# Refining a minibinder against a Rhodococcus DUF4352 protein

A tryptophan on a target loop marked one end of this binding site, which ran across several phenylalanines to a methionine on another loop. The target was a DUF4352 domain-containing protein from the Rhodococcus erythropolis group, and the binder was a helical minibinder of 92 residues.

Target sequence: MAPETKSPTTTTKHEQVATGLGTEVRDGKFGFVVTKVETGLATIGKGSSWFSETAEGQFVVVYVDVTNTSNKSQYYASSNQVLIDEQGREFTNNFSAEFGLEGDDKGAGDINPGITRSTRVVFDIPVGAVPVAIEVHDSMFSGGARINFN

Starting binder: MTFKELLELAKKLAELFEEAGEDEAAEKVAEKIEEEIERIIKEFEIDEDMTLEEFWEYIANNENFIPHPYNTAMNMKQFLERLKEKAKKKLQ

A model of the two together, with the target as the first chain:
């Protein structure tokens, strides 16, 4: 008899796990929703005079909506997020590639209460590596929460 | 390199861009680099004279620092050094 899966999110003491794009997870003062993941990019900022970057492996761009769920202005930074690949390897953002992103994506800064900022985080990971999750953090010191991409 | 020197490098590059009429590049350096360096200094209560190597030893011995702010600072340093060389070529 095959068990029918009820899909509750199982929360551990120090992290929250969600499945699939479009589902909100919370870590501390922020709610996070991954809306899109682009993989296999060789360059970012190709039209920029100053901020074009070529990946050592491949760039992965994770699109995240970040909502301040608290009652005070709170600081968001893309440098707090961690990409996880299929082998369990962890990657921090590629700060320089984020300079080449088009549009007015700051990657860091204050978000007022109740406001959602649509932003992106860029990672440089080995060719052939398959990103499977992002661990989202509201600060450098938080335990974080995991969002699986599938 | 100390955090003070890293911040000074970012400020000098922003000034160089501004003087060259590259206002968007100047603003981007200020918004993404100067503010982030200042945030790291503030959140870790760092003496500005601390070197990046001393900072690495500090955080490498602390189990609770994830993600790794040293990697961010080193990425910034390396990026600023590349940007300085590009600016020397294009703005001379």
């Amino acid at each position: 008899m095959a068990p029918e899966t009820k899909s509750p999110t199982t929360t551990t003491k120090h992290e929250q796990v969600a499945t699939g794009l479009g589902t909100e997870v919370r870590d501390g003062k922020f709610g996070f929703v991954v809306t899109k993941v682009e993989t296999g990019l060789a360059t970012i900022g190709k039209g920029s005079s100053w901020f074009s970057e070529t990946a050592e492996g491949q760039f992965v761009v994770v699109y995240v909506d970040v909502t301040n769920t608290s009652n005070k202005s709170q600081y968001y930074a893309s440098s707090n997020q961690v990409l996880i690949d299929e082998q369990g390897r962890e990657f921090t953002n590629n700060f320089s590639a984020e300079f080449g992103l088009e549009g007015d994506d700051k990657g860091a800064g204050d978000i007022n209460p109740g406001i959602t900022r649509s932003t992106r985080v860029v990672f440089d990971i080995p060719v052939g590596a398959v990103p499977v999750a992002i661990e989202v953090h509201d600060s450098m010191f938080s335990g974080g929460a995991r969002i699986n991409f599938n | 390199m100390t955090f003070k020197e890293l911040l000074e490098l970012a400020k000098k590059l922003a000034e160089l861009f501004e003087e060259a009429g590259e206002d968007e590049a100047a603003e981007k350096v200020a918004e993404k680099i100067e503010e982030e360096i200042e945030r790291i200094i503030k959140e870790f209560e760092i003496d500005e004279d601390m070197t990046l190597e001393e900072f690495w030893e500090y955080i490498a011995n602390n189990e609770n620092f994830i993600p790794h702010p040293y990697n961010t600072a080193m990425n910034m340093k390396q990026f600023l050094e590349r940007l300085k060389e590009k600016a020397k070529k294009k703005l001379q």

Every structure and outcome here was computed, and no affinity was measured. Each round made swaps in the parent sequence, meaning the best binder so far, and was judged against it.

## Round 1: E22F, A25M, K32D and N75W

The binder's loop residue E22 hydrogen-bonded to target W50. On helix 2, A25 touched target W50 and F51, while K32 reached target F99, K106 and the E98 backbone. N75, on helix 4, lay against target F95.

The predicted effect of these swaps on binding was a large reduction. No reliable pose emerged. Added bulk or the reversed charge could have been responsible, and the parent stayed.

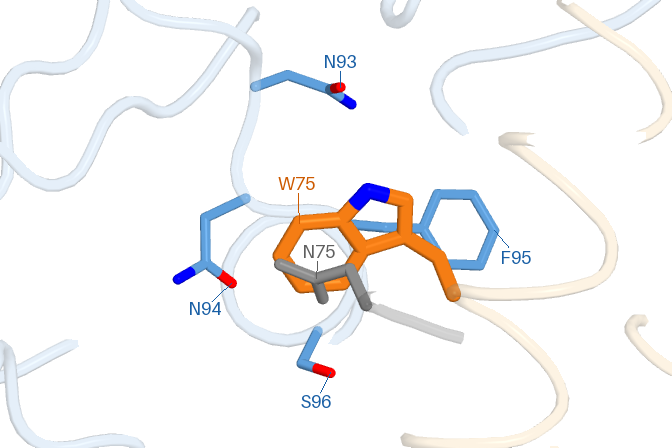
N75W beside target N93, N94, F95 and S96, with the old side chain gray, the new one orange and target residues blue. Here and below, any dashes link polar atoms that lie close in one sampled model; only those that persist from model to model count as bonds in the text.

## Round 2: R39Q, I40V, F65L and F79L

On helix 2, R39 touched target Y75 and I40 touched target M140. The binder's loop residue F65 met target F141, and F79 on helix 4 contacted target F51, S96 and F99.

After these swaps, the binder was expected to bind about as before. Q39, V40 and L65 kept their partners, while L79 traded target F51 for F95. Smaller side chains apparently sufficed, but none was carried forward.

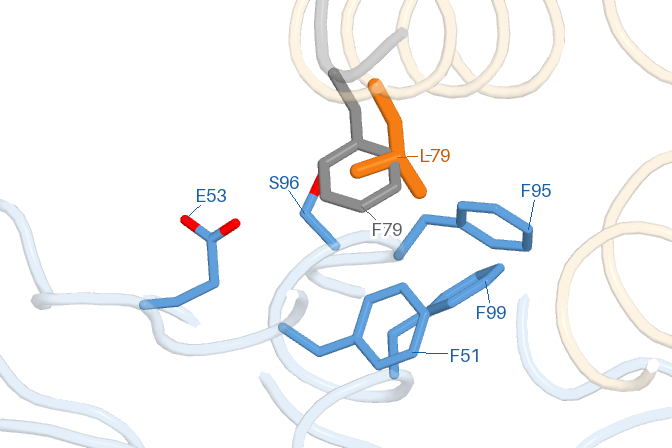
F79L among target F51, E53, F95, S96 and F99.

## Round 3: F17Y, I40S, P69N and K86L

F17 on helix 1 and K86 on helix 4 flanked target W50, with K86 also hydrogen-bonding to its backbone. The binder's I40 and P69 touched target M140.

Once these swaps were introduced, the modelled interaction weakened sharply, leaving no dependable pose. Polar groups near the methionine or the loss of lysine's hydrogen bond may have hurt. All were discarded.

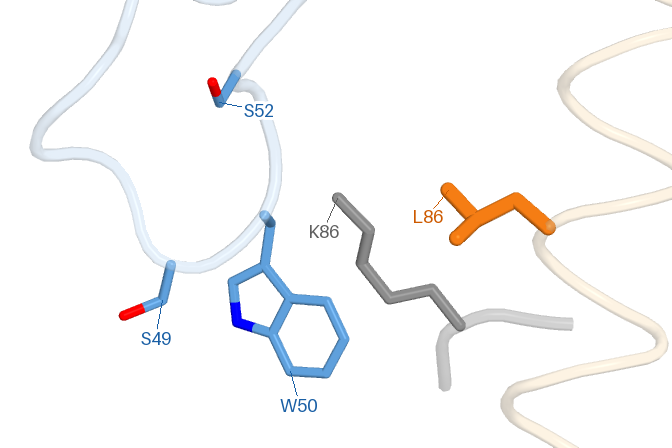
K86L near target S49, W50 and S52, with the variant laid onto the parent's pose.

## Round 4: A25H, R39N, D49E and H68Q

The binder's A25 rested against target W50 and F51, and R39 against target Y75. Its loop residue D49 had no lasting contact, and H68 on helix 4 grazed target T92.

The predicted effect on binding was an improvement. H25 and N39 kept the same partners, E49 stayed clear, and Q68 brushed target S79, V82 and T92, while the binder's E22 lost target W50. These contacts did not explain the gain. The whole set entered the parent sequence.

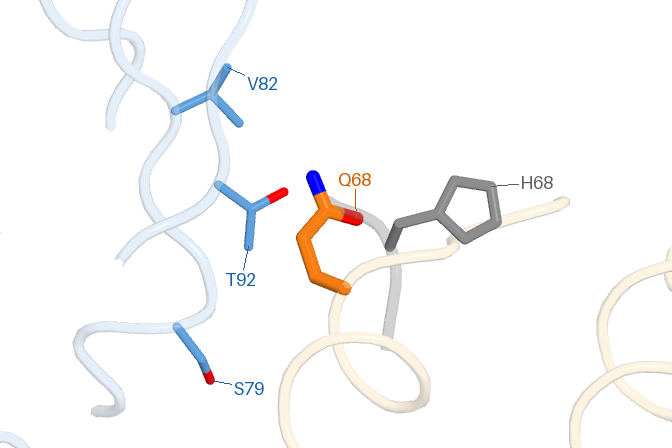
H68Q near target S79, V82 and T92.

## Round 5: R82H

On helix 4, R82 formed a salt bridge with target E53 and a hydrogen bond with target S96.

After R82H, the binder was predicted to bind far more loosely, and its placement became uncertain. Histidine, shorter and mostly uncharged, probably could not sustain the salt bridge. Arginine stayed.

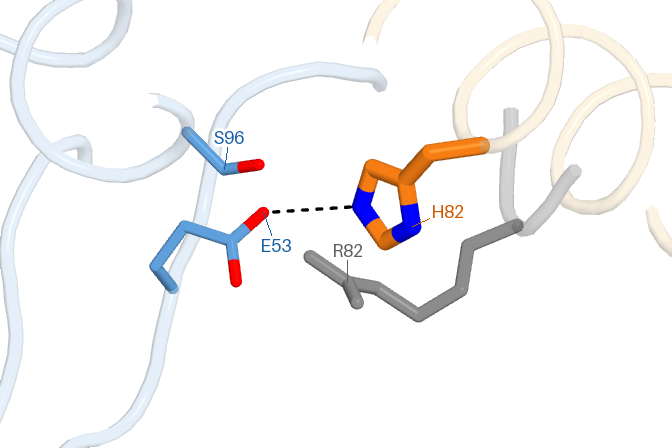
R82H beside target E53 and S96.

## Round 6: E36I

E36, on helix 2, hydrogen-bonded to target S79.

Once E36I was introduced, the computed interaction strengthened greatly. I36 packed against target F95 and F99, the binder's E22 regained target W50, and its A26 met target F51. A hydrocarbon side chain likely suited this aromatic surface better than a carboxylate, which is costly to strip of water. The swap joined the parent sequence.

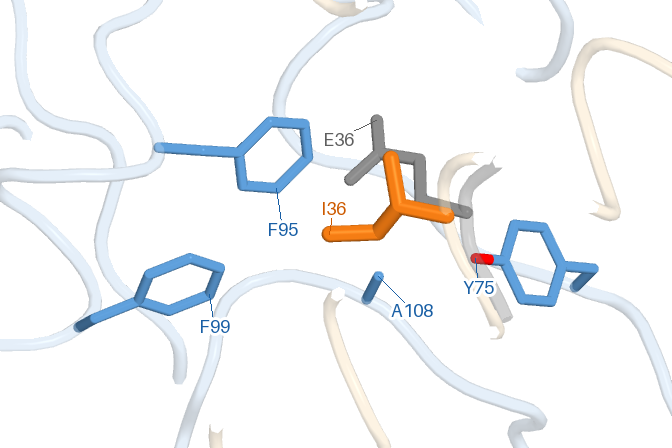
E36I among target Y75, F95, F99 and A108, with the old binder laid onto the new pose.

## Round 7: H25Y, V29P, E43N and Q68L

On helix 2, H25 touched target F51 and hydrogen-bonded to target K106, V29 contacted target F51, F99 and K106, and E43 met target M140. The binder's Q68 lay against target T92.

The predicted effect on binding was a severe reduction, with no trustworthy pose. Proline disrupts helical hydrogen bonding, making V29P a suspect, although its effect was not isolated. The parent was retained.

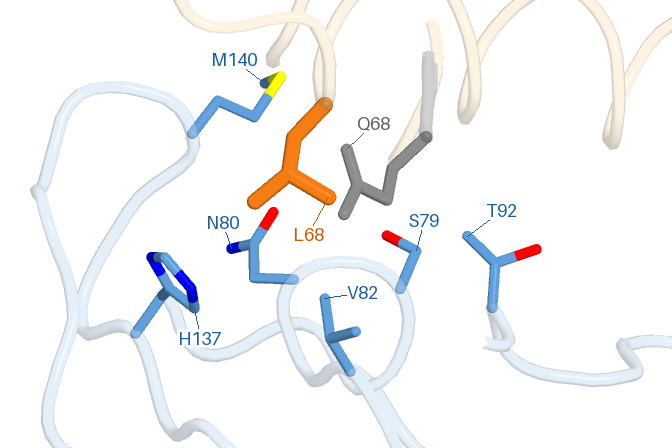
Q68L near target S79, N80, V82, T92, H137 and M140.

## Round 8: L83K

L83, on helix 4, packed against target W50.

After L83K, the binder was expected to bind more loosely. K83 still touched target W50, hydrogen-bonded to its backbone and formed a salt bridge with target E53. Those bonds perhaps failed to repay the cost of placing a charge against the tryptophan. Leucine remained.

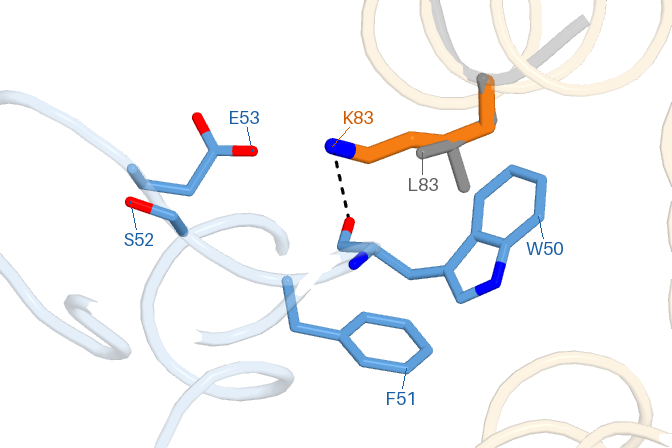
L83K beside target W50, F51, S52 and E53.

## Round 9: F44Y

F44, on helix 2, contacted target M140 and F141.

Once F44Y was introduced, the predicted interaction weakened. Y44 kept target M140 but lost F141, and packing shifted elsewhere. The added hydroxyl may have fitted this nonpolar patch poorly, and the swap was dropped.

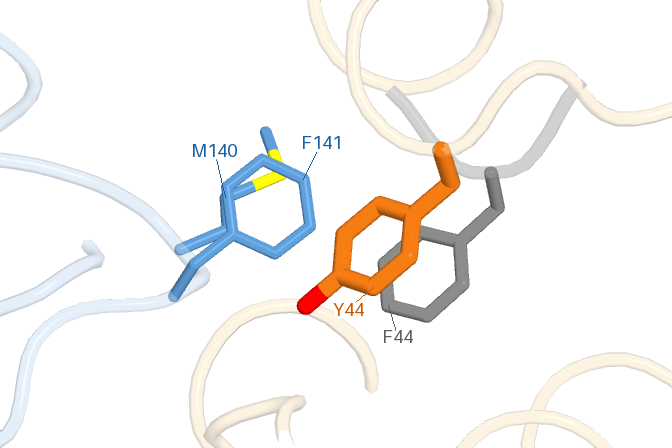
F44Y against target M140 and F141.

## Round 10: R82W

The binder's R82 still formed its salt bridge with target E53.

The computed effect of R82W on binding was a large reduction, and no convincing pose remained. As with histidine, a ring apparently could not replace a long, positively charged side chain. The parent stood.

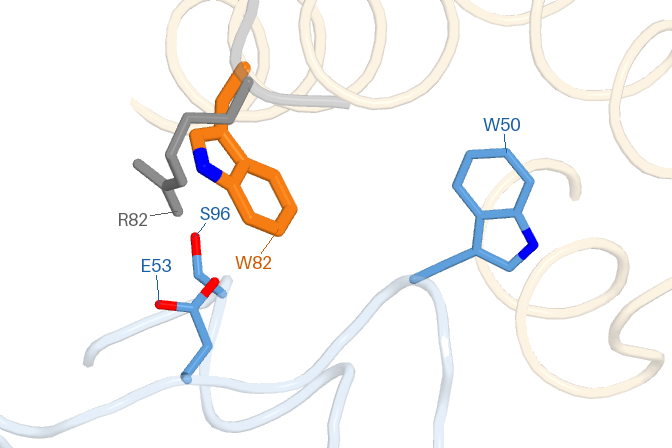
R82W near target W50, E53 and S96.

## Round 11: K32Q

On helix 2, K32 now touched target F99, K106 and A108 and hydrogen-bonded to the A108 backbone.

After K32Q, the binder was predicted to bind much more loosely. Q32 retained only target F99, and the binder's V29 also lost target K106. Poorer packing around that lysine may have contributed, despite a new salt bridge to it from the binder's E35. The swap was set aside.

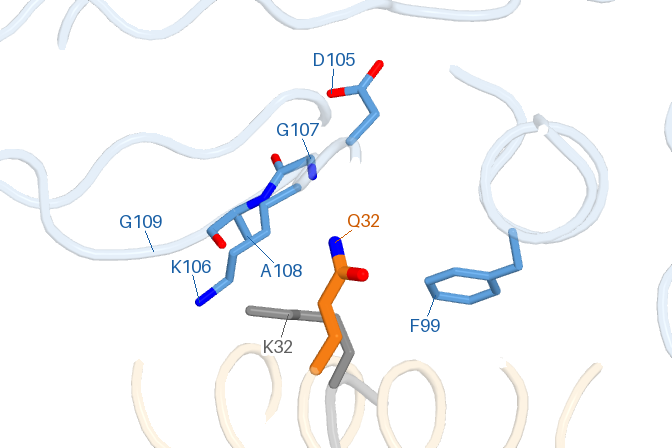
K32Q near target F99, D105, K106, G107, A108 and G109.

## Round 12: V29Y

V29, on helix 2, sat among target F51, F99 and K106.

Once V29Y was introduced, the modelled interaction weakened greatly. Y29 kept those partners, but the binder's E22 lost target W50 and its H25 lost target F51. The large ring probably displaced its neighbours, and valine stayed.

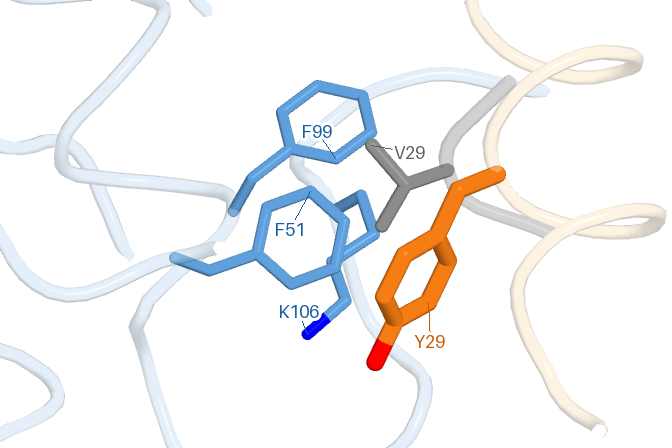
V29Y among target F51, F99 and K106.

## Round 13: K32T

The binder's K32 again began against target F99, K106 and A108, hydrogen-bonded to the A108 backbone.

The predicted effect of K32T on binding was an improvement. T32 touched only target K106, which the binder's K28 now also reached. Glutamine had removed the same charge and backbone bond, so the difference may have lain in threonine's compact shape and continued packing against that lysine. T32 entered the parent sequence.

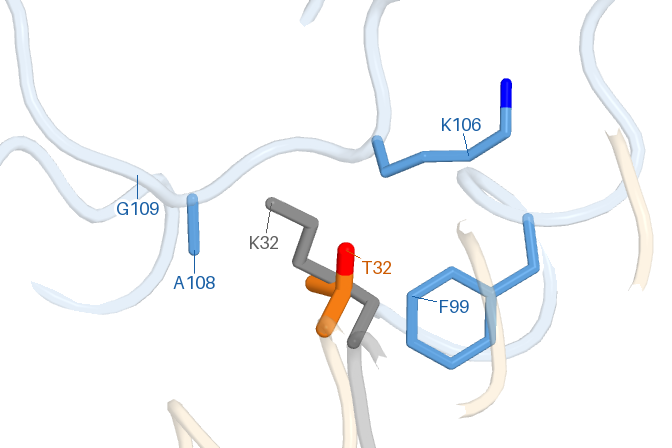
K32T near target F99, K106, A108 and G109.

## Round 14: V29I

The binder's V29 still nestled against target F51, F99 and K106.

After V29I, the binder was expected to bind far more loosely. The pose shifted, I29 only grazed target F99, and the binder's H25 lost its hydrogen bonds to target K106 and the F99 backbone. Together with the tyrosine result, this suggested little room for even one extra carbon. Valine was kept.

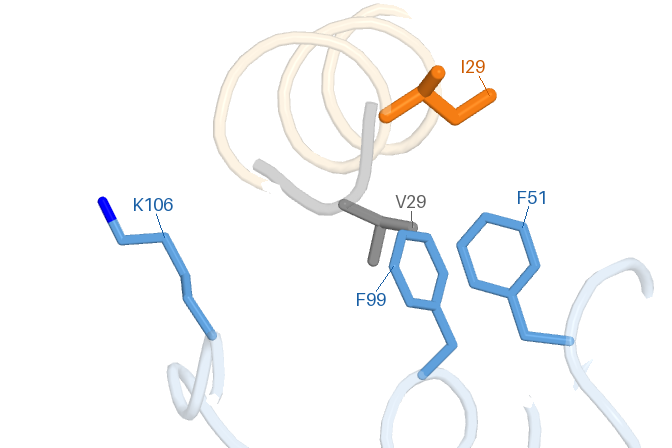
V29I beside target F51, F99 and K106.

## Round 15: H25R, A26P, N64D and I66P

The binder's H25 touched target F51 and hydrogen-bonded to target K106 and the F99 backbone, while A26 also met target F51. In a binder loop, N64 made no persistent contact and I66 touched target F141.

Once these swaps were introduced, the predicted interaction weakened sharply. R25 kept only the backbone bond, both prolines retained their positions' partners, and D64 brushed target F141. Lost contact with target K106 or proline strain might have contributed. None was adopted.

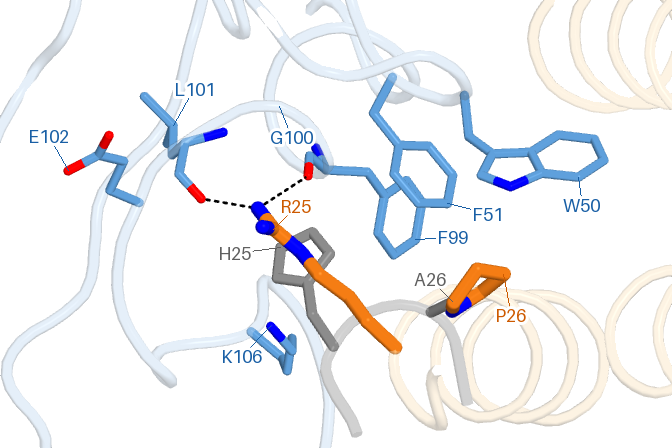
H25R and A26P near target W50, F51, F99, G100, L101, E102 and K106.

## The best design

The round 13 binder was best overall, with a confidently modelled interface and far better predicted binding than the start. It carried A25H, K32T, E36I, R39N, D49E and H68Q.

Final binder: MTFKELLELAKKLAELFEEAGEDEHAEKVAETIEEIIENIIKEFEIDEEMTLEEFWEYIANNENFIPQPYNTAMNMKQFLERLKEKAKKKLQ

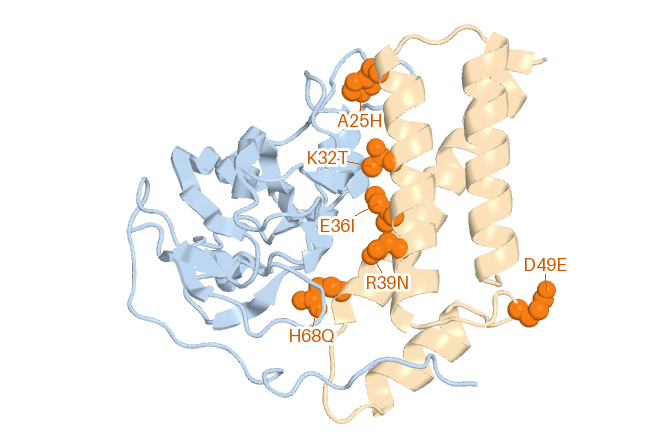
The whole final complex, with the target pale blue, the binder pale orange and side chains that differ from the start as orange spheres.

## What this target wants from a binder

The predictions favored nonpolar packing along the target's aromatic residues: binder L83 against W50, I36 against F95, and F44 against M140 and F141. Binder F17, M76 and F79 added to this surface, though leucine at 79 was tolerated alongside other swaps.

Near target K106, they favored compact side chains, with valine at binder position 29 and threonine at 32. Binder H25 supplied hydrogen bonds there, but was never tested alone. Target E53 was best served by arginine at binder position 82.

On the binder, the predictions argued against enlarging V29, placing a charge at 36 or 83, using glutamine at 32, adding a hydroxyl to F44, or replacing R82 with a ring.